# An Antibody Fv Against an Msl1-like Protein from Kazachstania

The target is a *Kazachstania* protein similar to yeast Msl1, the U2B component of the U2 snRNP. The binder is an antibody Fv, with a heavy chain (HC) and a light chain (LC).

Target sequence: MSEPEPCNTLHVAGIPDSISSDRARESLYLLFSTYGEVIDIKLNFRTFRHRAFVTMATVDSANLARIALDKQSFFNSPLNIRFSNSITNDI

Starting binder sequences: VH: EVQLQQSGPELVKPGASVKISCKASGYSFSSLFINWVKQSHGKSLEWIGDIIPVIGLISYNQKFKARATLTVDKSSSTAYMELRSLTSEDSAVYYCVKREGPSSRGFLARVWGTGTTVTVSS VL: DIVMTQSPASLAVSLGQRATISCRASKSASKSGVSFIHWYQQKPGQPPKLLIYLASNLQSGVPVRFSGSGSGTDFTLNIHPVEEEDVATYYCQHQLRGKTTFGSGTKLEIK

The two are predicted to dock like this:
């Protein structure tokens, strides 16, 4: 089982249905900003329900956020966070 | 130099409750990541709980869970910690602690409140 | 939950010498090469002040005579050389996913 290579974009799963995409985006921005500068947050509840892509300014800040926030409760749902692999290339 | 302003000293009787306020000056309430910490007279620090409204999180140390309630009032940018069924063991200084974002102060910076002394006397 | 065991409870050190303070976690405080251990200094009548974050990173404005090291379950704060202004109580802290645990503290005095 291979893990994605470190990069500055994180795949974030575990976002509950109970909140709007605007609320999720705002809350993810504020949460991840504790670990570094957030450049972009992509949500697509049509294609990637309960998932988001969070891009940090540096790989180091993305790695810190991934380690610190994996399994963090987010509106009563644990986040699952990993480095993005091929998904950001499809944009 | 900005500090979290906490409510003043409390002198209360055993069995009563206390509600301590912690007001953030100059900060947006939407970024409040607040820890509450107890320090018994010159002794170790004990975590009471966290309140992080932007992710719907309230988390308690099991020691305090039955007697503590953490709340926020968004309109006044104020966090509250209520502690019930007080005993002499609850006499302590209570701190609120805000976690800063990384932009100006480095990672994981902390702003500590001024402290609220609670004295429980018979 | 993680338990932090801090030693010694008190420490007396001559000016100019090295003070070494230990903190041990009941289970690993490190994850993928990151250690979620922080060190604080507290002087009487003041709230704690952050010295070292993530085990070994010096907080802005803290003198370089403070340093931190360790990984896994064993962590160390070093003060070298010790100066009179370093008389204080020192705490280690583990914090991850909104859970926080403090060590019991080490009181540093000058011999």
């Amino acid at each position: 089982m291979s893990e994605p290579e470190p990069c500055n974009t994180l795949h974030v799963a575990g976002i509950p249905d109970s909140i709007s995409s605007d609320r999720a985006r705002e809350s993810l921005y504020l949460l991840f900003s504790t670990y570094g500068e957030v450049i972009d947050i992509k949500l697509n509840f049509r294609t990637f329900r309960h998932r988001a892509f969070v891009t940090m300014a540096t790989v180091d800040s993305a790695n810190l956020a991934r380690i610190a926030l994996d399994k963090q409760s987010f509106f009563n749902s644990p986040l699952n966070i990993r480095f993005s692999n091929s998904i950001t290339n499809d944009i | 130099e900005v500090q979290l302003q906490q409510s003043g000293p409390e002198l209360v009787k055993p069995g009563a409750s206390v509600k301590i306020s912690c007001k953030a000056s100059g900060y947006s309430f939407s970024s409040l990541f607040i820890n509450w910490v107890k320090q018994s007279h010159g002794k170790s620090l004990e975590w009471i709980g966290d309140i992080i409204p932007v992710i719907g999180l309230i988390s308690y140390n099991q020691k305090f869970k039955a007697r503590a309630t953490l709340t926020v009032d968004k309109s006044s940018s104020t966090a509250y910690m209520e502690l019930r069924s007080l005993t002499s063991e609850d006499s302590a200084v209570y701190y609120c602690v805000k976690r800063e974002g990384p932009s100006s102060r480095g990672f994981l910076a902390r702003v500590w409140g001024t402290g609220t002394t609670v004295t429980v006397s018979s | 939950d993680i338990v932090m065991t801090q030693s010694p409870a008190s420490l007396a050190v001559s000016l100019g010498q090295r003070a070494t303070i230990s903190c041990r976690a009941s289970k690993s405080a490190s994850k993928s090469g990151v250690s979620f251990i922080h060190w604080y200094q507290q002087k009487p009548g003041q709230p704690p002040k952050l010295l070292i974050y993530l085990a070994s990173n010096l907080q802005s404005g803290v003198p370089v005579r403070f340093s931190g090291s360790g990984s896994g379950t064993d962590f160390t704060l070093n003060i070298h050389p010790v100066e009179e202004e370093d008389v204080a109580t020192y705490y280690c802290q583990h914090q991850l996913r909104g859970k926080t645990t403090f060590g019991s503290g080490t009181k540093l005095e000058i011999k």

Residues are numbered sequentially along each chain as shown, not by an antibody scheme. Structures and binding effects alike were calculated by computer; nothing here was measured.

The site combines two helical stretches, one around target Leu30 to Tyr35 and one around Asn63 to Ala68, with a strand at Gln72 to Phe74 and neighbouring loops. Much of it is nonpolar. In the starting model, HC Phe33, Val54 and Ile55 covered the first helix, and Ile55 also reached the strand. HC Pro102, Phe107 and Leu108 lay over Ser33 to Tyr35. LC Lys31, Ser32, Val34 and Phe36 lined Ile67, while LC Arg97 used its side chain to hydrogen-bond the backbone of Asp70.

Each round tested substitutions on the baseline, the best design so far by prediction.

## 1. HC R99G with LC S32T

Predicted binding affinity following HC R99G and LC S32T turned out far lower than the baseline's, so neither was kept. Arg99, in CDR-H3, had only grazed target Thr34 and Tyr35; Ser32, in CDR-L1, had packed against Ile67. The variant could not be placed convincingly, so its contacts explain nothing, and the pair leaves the blame undivided.

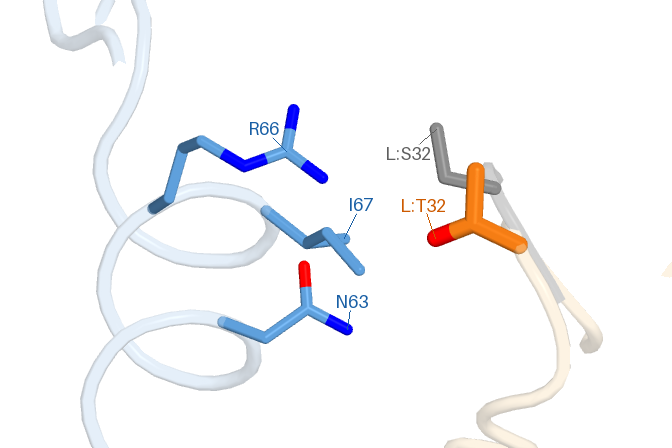
LC S32T near target Asn63, Arg66 and Ile67, with the old side chain in gray, the new one in orange and the target's residues in blue. Dashes in these pictures mark polar contacts in a single prediction; only those that persist from model to model count as bonds in the text.

## 2. HC I55L with HC L108V

With HC I55L and HC L108V introduced, the modelled verdict for binding was severe impairment, and the baseline stood. Ile55, in CDR-H2, had packed against target Leu31, Gln72 and Phe74 and shared a backbone-to-backbone hydrogen bond with Phe75. Leu108, in CDR-H3, had covered Tyr35. No reliable pose emerged for the variant. Both replacements were nonpolar, so loss of greasy character cannot be the reason.

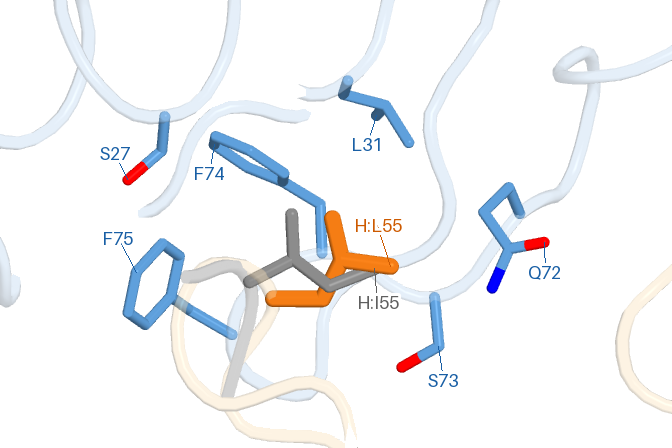
HC I55L beside target Ser27, Leu31, Gln72, Ser73, Phe74 and Phe75.

## 3. HC P102L with HC F107I

For the HC P102L and F107I variant, the computed binding affinity improved on the baseline, and both substitutions were carried forward. In CDR-H3, Pro102 had packed against target Ser33 and Thr34. Leu102 instead formed a backbone-to-backbone hydrogen bond with Ser33 and lay against Glu37. Ile107 kept the contact with Tyr35 that Phe107 had made. The new hydrogen bond may have helped, but the two effects were not separated.

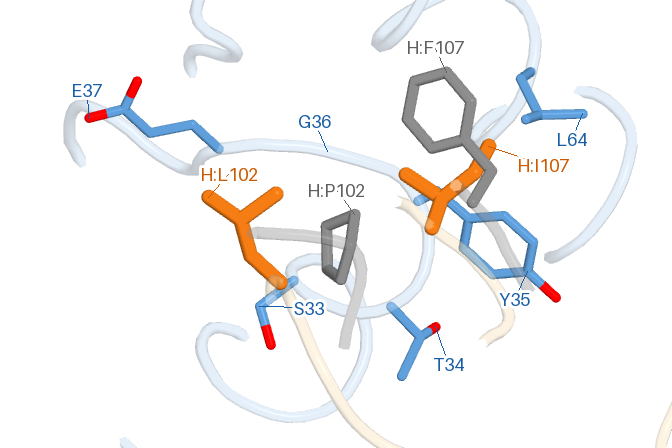
HC P102L and F107I near target Ser33, Thr34, Tyr35, Gly36, Glu37 and Leu64.

## 4. HC F33N with HC L102A

Predicted affinity following HC F33N and HC L102A turned out lower than the new baseline's, and both were dropped. Phe33, in CDR-H1, had packed against target Leu30, Leu31 and Thr34; Asn33 held no lasting contact. Ala102 preserved the backbone hydrogen bond with Ser33 and shifted its packing from Glu37 to Gly36. The likelier cost was a small polar side chain replacing a large aromatic one beside two leucines.

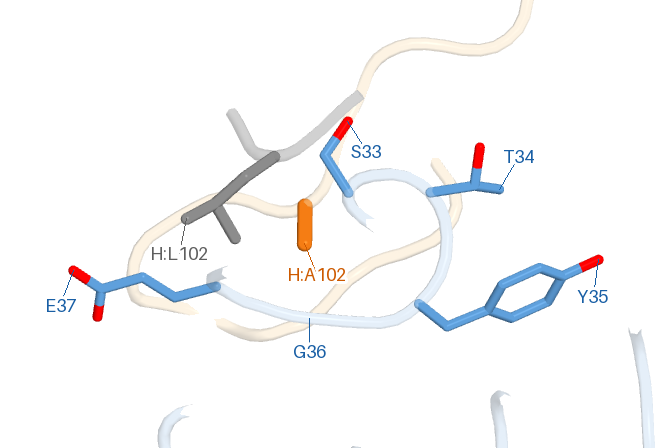
HC L102A near target Ser33, Thr34, Tyr35, Gly36 and Glu37.

## 5. HC I107H with LC F36V

With HC I107H and LC F36V introduced, the expected verdict for binding was severe impairment, and the baseline was retained. Ile107 had packed against target Tyr35, and LC Phe36, in CDR-L1, against Ile67 and Ala68. The variant's pose was too uncertain to read. Histidine is more polar than isoleucine and valine smaller than phenylalanine, so either change could plausibly have weakened a nonpolar contact.

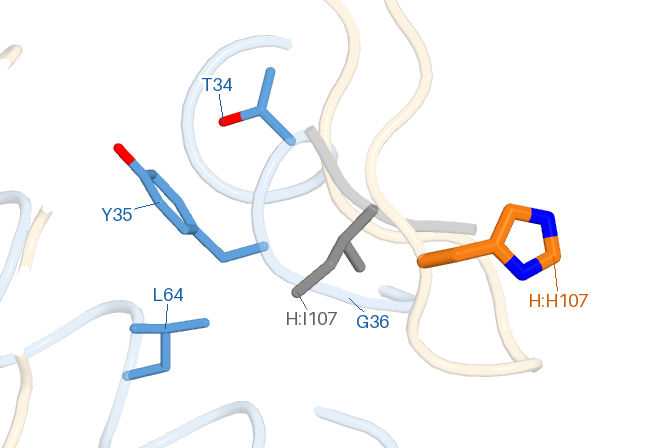
HC I107H, laid onto the earlier design's pose, near target Thr34, Tyr35, Gly36 and Leu64.

## 6. HC F33Y with LC L96P

For the HC F33Y and LC L96P variant, the predicted binding affinity declined steeply, leaving the baseline in place. Phe33 had rested on target Leu30, Leu31 and Thr34, whereas LC Leu96, in CDR-L3, had only skimmed Ala68. Without a trustworthy pose, the loss cannot be assigned. Tyrosine does add a polar hydroxyl to a side chain that had faced leucines, which may have been unwelcome.

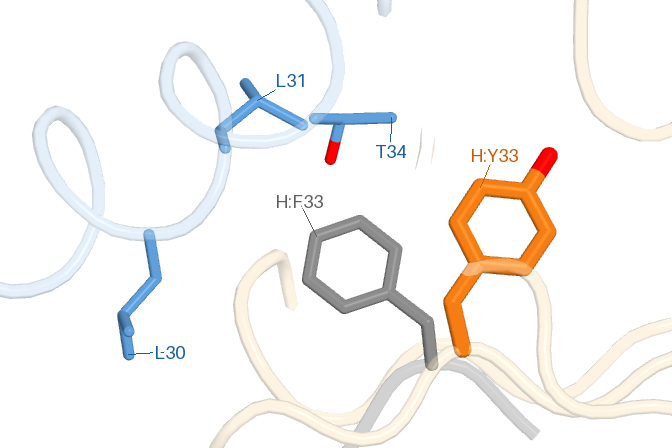
HC F33Y beside target Leu30, Leu31 and Thr34.

## 7. HC I107W with LC V34E

Modelled affinity following HC I107W and LC V34E turned out far lower than the baseline's, and neither advanced. Ile107 had packed against target Tyr35; LC Val34, in CDR-L1, had packed against Leu64 and Ile67. The replacement complex was not confidently resolved. Glutamate's negative charge would probably sit poorly against that nonpolar pair, although bulky Trp107 could also have contributed.

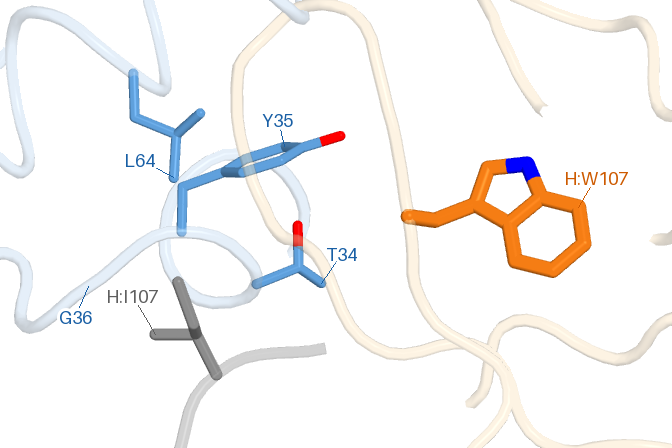
HC I107W, laid onto the earlier design's pose, near target Thr34, Tyr35, Gly36 and Leu64.

## 8. HC E100I with HC G101K

With HC E100I and HC G101K introduced, the computed verdict for binding was severe impairment, and the baseline stayed. Both residues lie in CDR-H3, where Glu100 had brushed target Thr34 and Gly101 had brushed Ser33 and Thr34. The variant gave no dependable contacts. Two larger side chains than those shallow contacts suggest room for may have crowded the loop, but this remains conjecture.

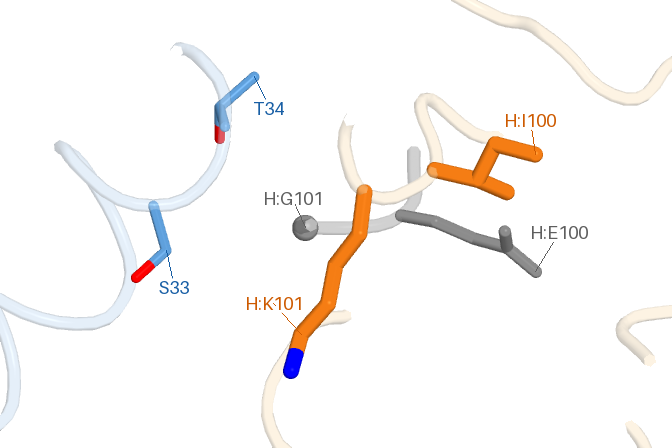
HC E100I and G101K near target Ser33 and Thr34.

## 9. HC I107R with LC L96I

For the HC I107R and LC L96I variant, the predicted binding affinity declined, and the baseline was unchanged. Arg107 lost the packing against target Tyr35 that Ile107 had provided, and Ile96 lost even the light touch on Ala68. LC Arg97 newly packed against Gln72, evidently without making up the difference. A charged side chain was probably a poor substitute for a nonpolar one at position 107.

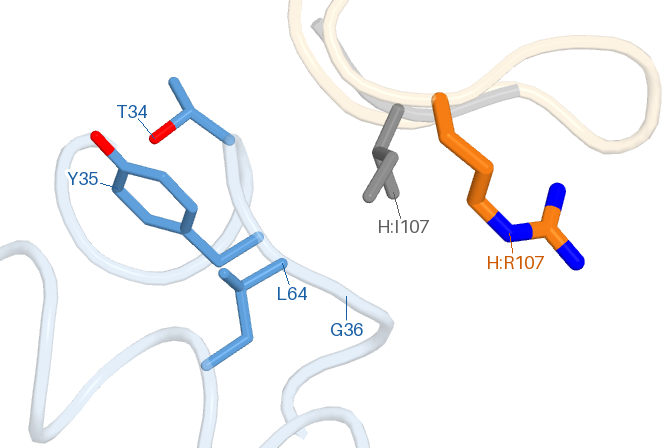
HC I107R near target Thr34, Tyr35, Gly36 and Leu64.

## 10. HC G56I with LC G98L

Predicted affinity following HC G56I and LC G98L turned out far lower than the baseline's, so both glycines remained. HC Gly56, in CDR-H2, had lightly touched target Phe75, and LC Gly98, in CDR-L3, had lightly touched Gln72. The new arrangement could not be modelled with confidence. Each change put a bulky side chain where there had been none, so crowding is a reasonable suspicion.

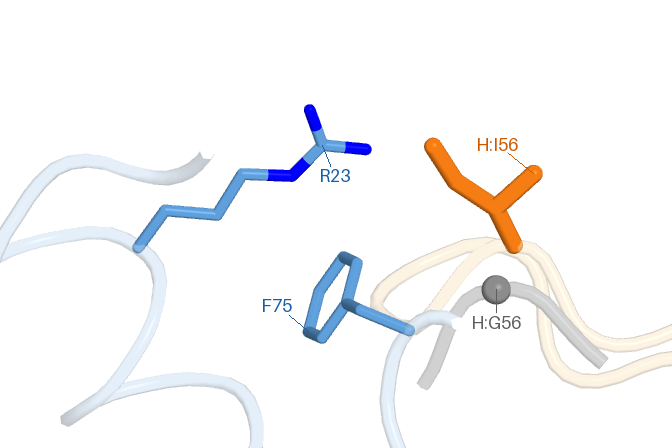
HC G56I near target Arg23 and Phe75.

## 11. LC S32V with LC L96I

With LC S32V and LC L96I introduced, the modelled verdict for binding was impairment, and the baseline held. Val32 still packed against target Ile67, as Ser32 had, and Ile96 still grazed Ala68, as Leu96 had. LC Arg97 even gained packing against Gln72. The listed contacts therefore do not explain the decline.

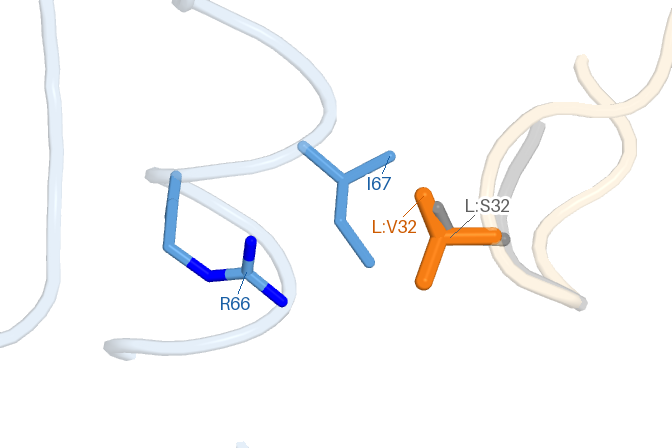
LC S32V beside target Arg66 and Ile67.

## 12. HC V54F with HC L102A

For the HC V54F and L102A variant, the computed binding affinity improved, and both substitutions entered the baseline. In CDR-H2, Phe54 kept the backbone hydrogen bond to target Ser27 and the packing on Leu30, and added Leu31. Ala102 kept its backbone hydrogen bond with Ser33 while moving from Glu37 to Gly36. Elsewhere, LC Phe36 gained Leu64 and the LC Arg97 side chain hydrogen-bonded the backbone of Ile67, while HC Phe33 lost Leu31 and LC Arg97 lost Lys71. Phenylalanine's larger nonpolar surface probably suited the two leucines.

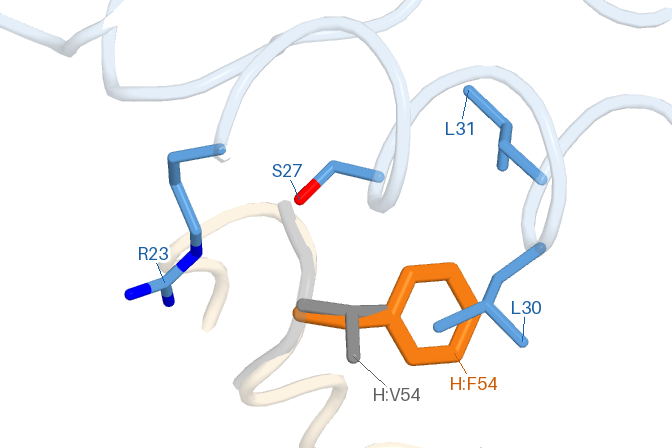
HC V54F near target Arg23, Ser27, Leu30 and Leu31.

## 13. HC I55G with HC G56L

Expected affinity following HC I55G and HC G56L turned out far lower than the baseline's, and both were rejected. Gly55 lost Ile55's packing on target Leu31, Gln72 and Phe74 and its backbone hydrogen bond with Phe75. Leu56 packed against Phe75, where Gly56 had only brushed it and Asn76. Nearby, HC Phe54 gave up Ser27 and Leu30 for Arg23, and HC Phe33 lost Thr34; HC Pro53 gained Leu30 and HC Arg99 gained Thr34. Glycine's missing side chain probably left the nonpolar surface uncovered.

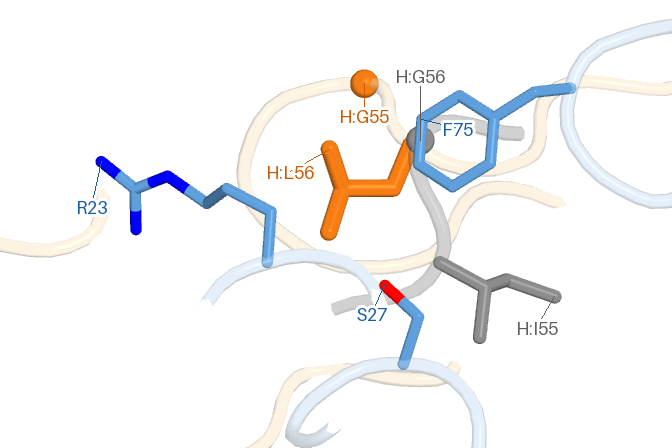
HC I55G and G56L, with the old binder laid onto the new pose, near target Arg23, Ser27 and Phe75.

## 14. HC S31T with HC I55Y

With HC S31T and HC I55Y introduced, the predicted verdict for binding was severe impairment, and the baseline persisted. Ser31, in CDR-H1, had scarcely met target Leu30, while Ile55 had bridged Leu31, Gln72 and Phe74 and bonded to the backbone of Phe75 through its own. The variant's placement was unreliable. Tyrosine is larger and more polar than isoleucine, which may not have suited this spot.

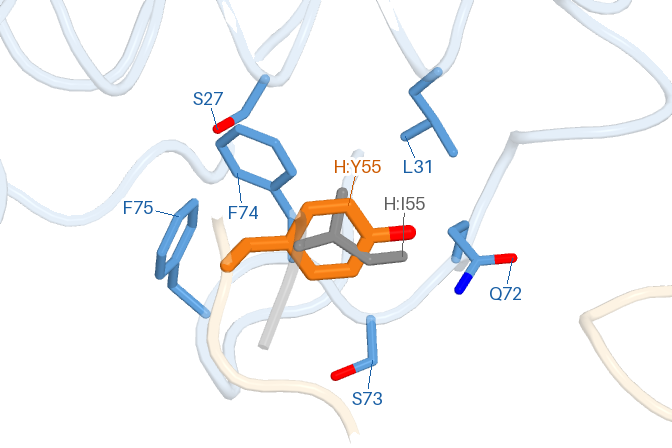
HC I55Y beside target Ser27, Leu31, Gln72, Ser73, Phe74 and Phe75.

## 15. HC I55V with HC R99S

For the HC I55V and R99S variant, the modelled binding affinity declined steeply, and the baseline was kept. Ile55 had the same strand and helix contacts as before, and Arg99 again only skirted target Thr34 and Tyr35. No firm pose was obtained. Valine is nonpolar but slightly smaller than isoleucine; that lost bulk may have mattered, though R99S could share responsibility.

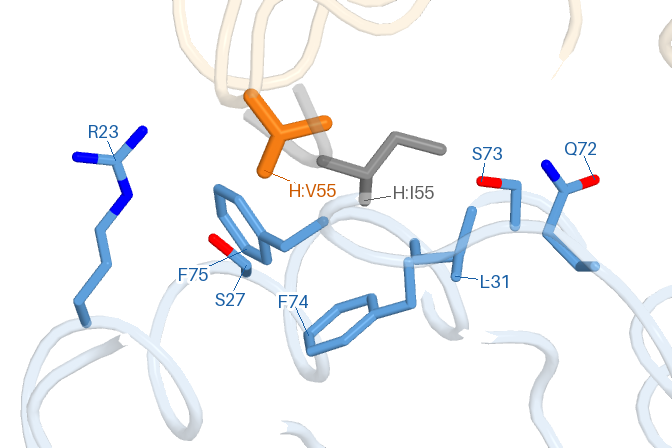
HC I55V, laid onto the earlier design's pose, near target Arg23, Ser27, Leu31, Gln72, Ser73, Phe74 and Phe75.

## 16. HC G101P with HC I107P

Predicted affinity following HC G101P and HC I107P turned out higher than the baseline's, and both prolines were adopted. Pro101 touched target Ser33 and Thr34 as lightly as Gly101 had. Pro107 retained Tyr35 and added Leu64, while HC Leu108 gained a backbone-to-backbone hydrogen bond with Thr34. HC Phe33 lost its packing on Thr34. Proline's compact, nonpolar side chain plausibly suited position 107, but the pair was not separated.

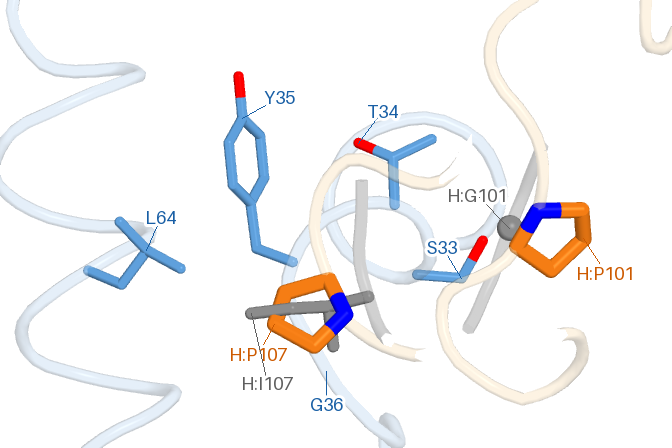
HC G101P and I107P near target Ser33, Thr34, Tyr35, Gly36 and Leu64.

## 17. LC K31V with LC S32G

With LC K31V and LC S32G introduced, the computed verdict for binding was essentially no change, so the baseline was left as it was. Val31 packed against target Ile67 just as Lys31 had. Gly32 lost Ser32's packing on Ile67 but kept the backbone hydrogen bond to Asn63, a contact that needs no side chain, which may be why so little was lost.

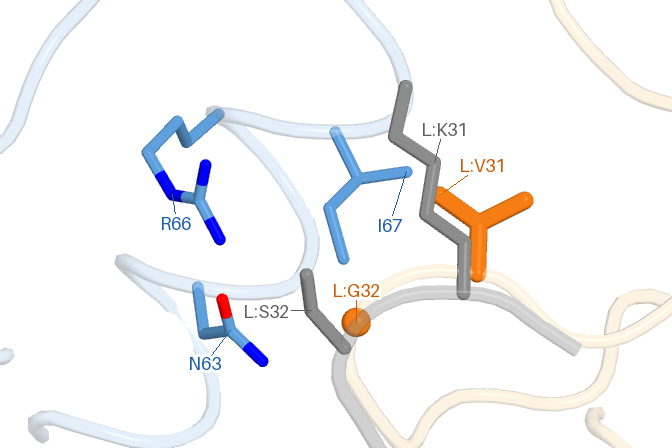
LC K31V and S32G near target Asn63, Arg66 and Ile67.

## The resulting design

The best design was the baseline established by the two prolines. It differs from the start by HC V54F, G101P, P102A and F107P, and its predicted affinity was far higher than the starting design's.

Final binder sequences: VH: EVQLQQSGPELVKPGASVKISCKASGYSFSSLFINWVKQSHGKSLEWIGDIIPFIGLISYNQKFKARATLTVDKSSSTAYMELRSLTSEDSAVYYCVKREPASSRGPLARVWGTGTTVTVSS VL: DIVMTQSPASLAVSLGQRATISCRASKSASKSGVSFIHWYQQKPGQPPKLLIYLASNLQSGVPVRFSGSGSGTDFTLNIHPVEEEDVATYYCQHQLRGKTTFGSGTKLEIK

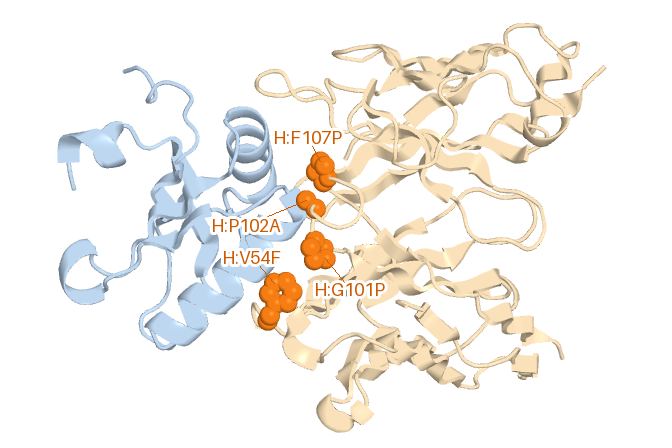
The whole final complex, with the target in pale blue, the binder in pale orange and the side chains that differ from the start as orange spheres.

## What this target wants from a binder

The predictions favor a nonpolar CDR-H2 against the first helix. HC position 54 appears to reward a large aromatic side chain over Leu30 and Leu31. HC position 55 favors isoleucine: leucine, valine, tyrosine and glycine all came with large predicted losses, though always beside a second substitution. Glycine is the safer choice at HC position 56.

In CDR-H3, the predictions favor a compact nonpolar residue at position 107, over Tyr35; histidine, tryptophan and arginine all appeared in losing pairs. Position 102 accepts alanine, with its backbone bonded to Ser33. HC Phe33 is worth keeping, since asparagine and tyrosine both accompanied losses, although its contacts thinned as the design improved.

On the light chain, Val34 and Phe36 supply nonpolar cover for Leu64 and Ile67, and Arg97 reaches backbone on the target. Positions 31 and 32 look more forgiving, at least for valine and glycine together. The predictions advise against placing charge in the nonpolar patches, adding bulk at glycines that touch the target lightly, or assuming that a similar side chain will serve equally well. Because every round changed two residues, these remain leanings rather than isolated effects.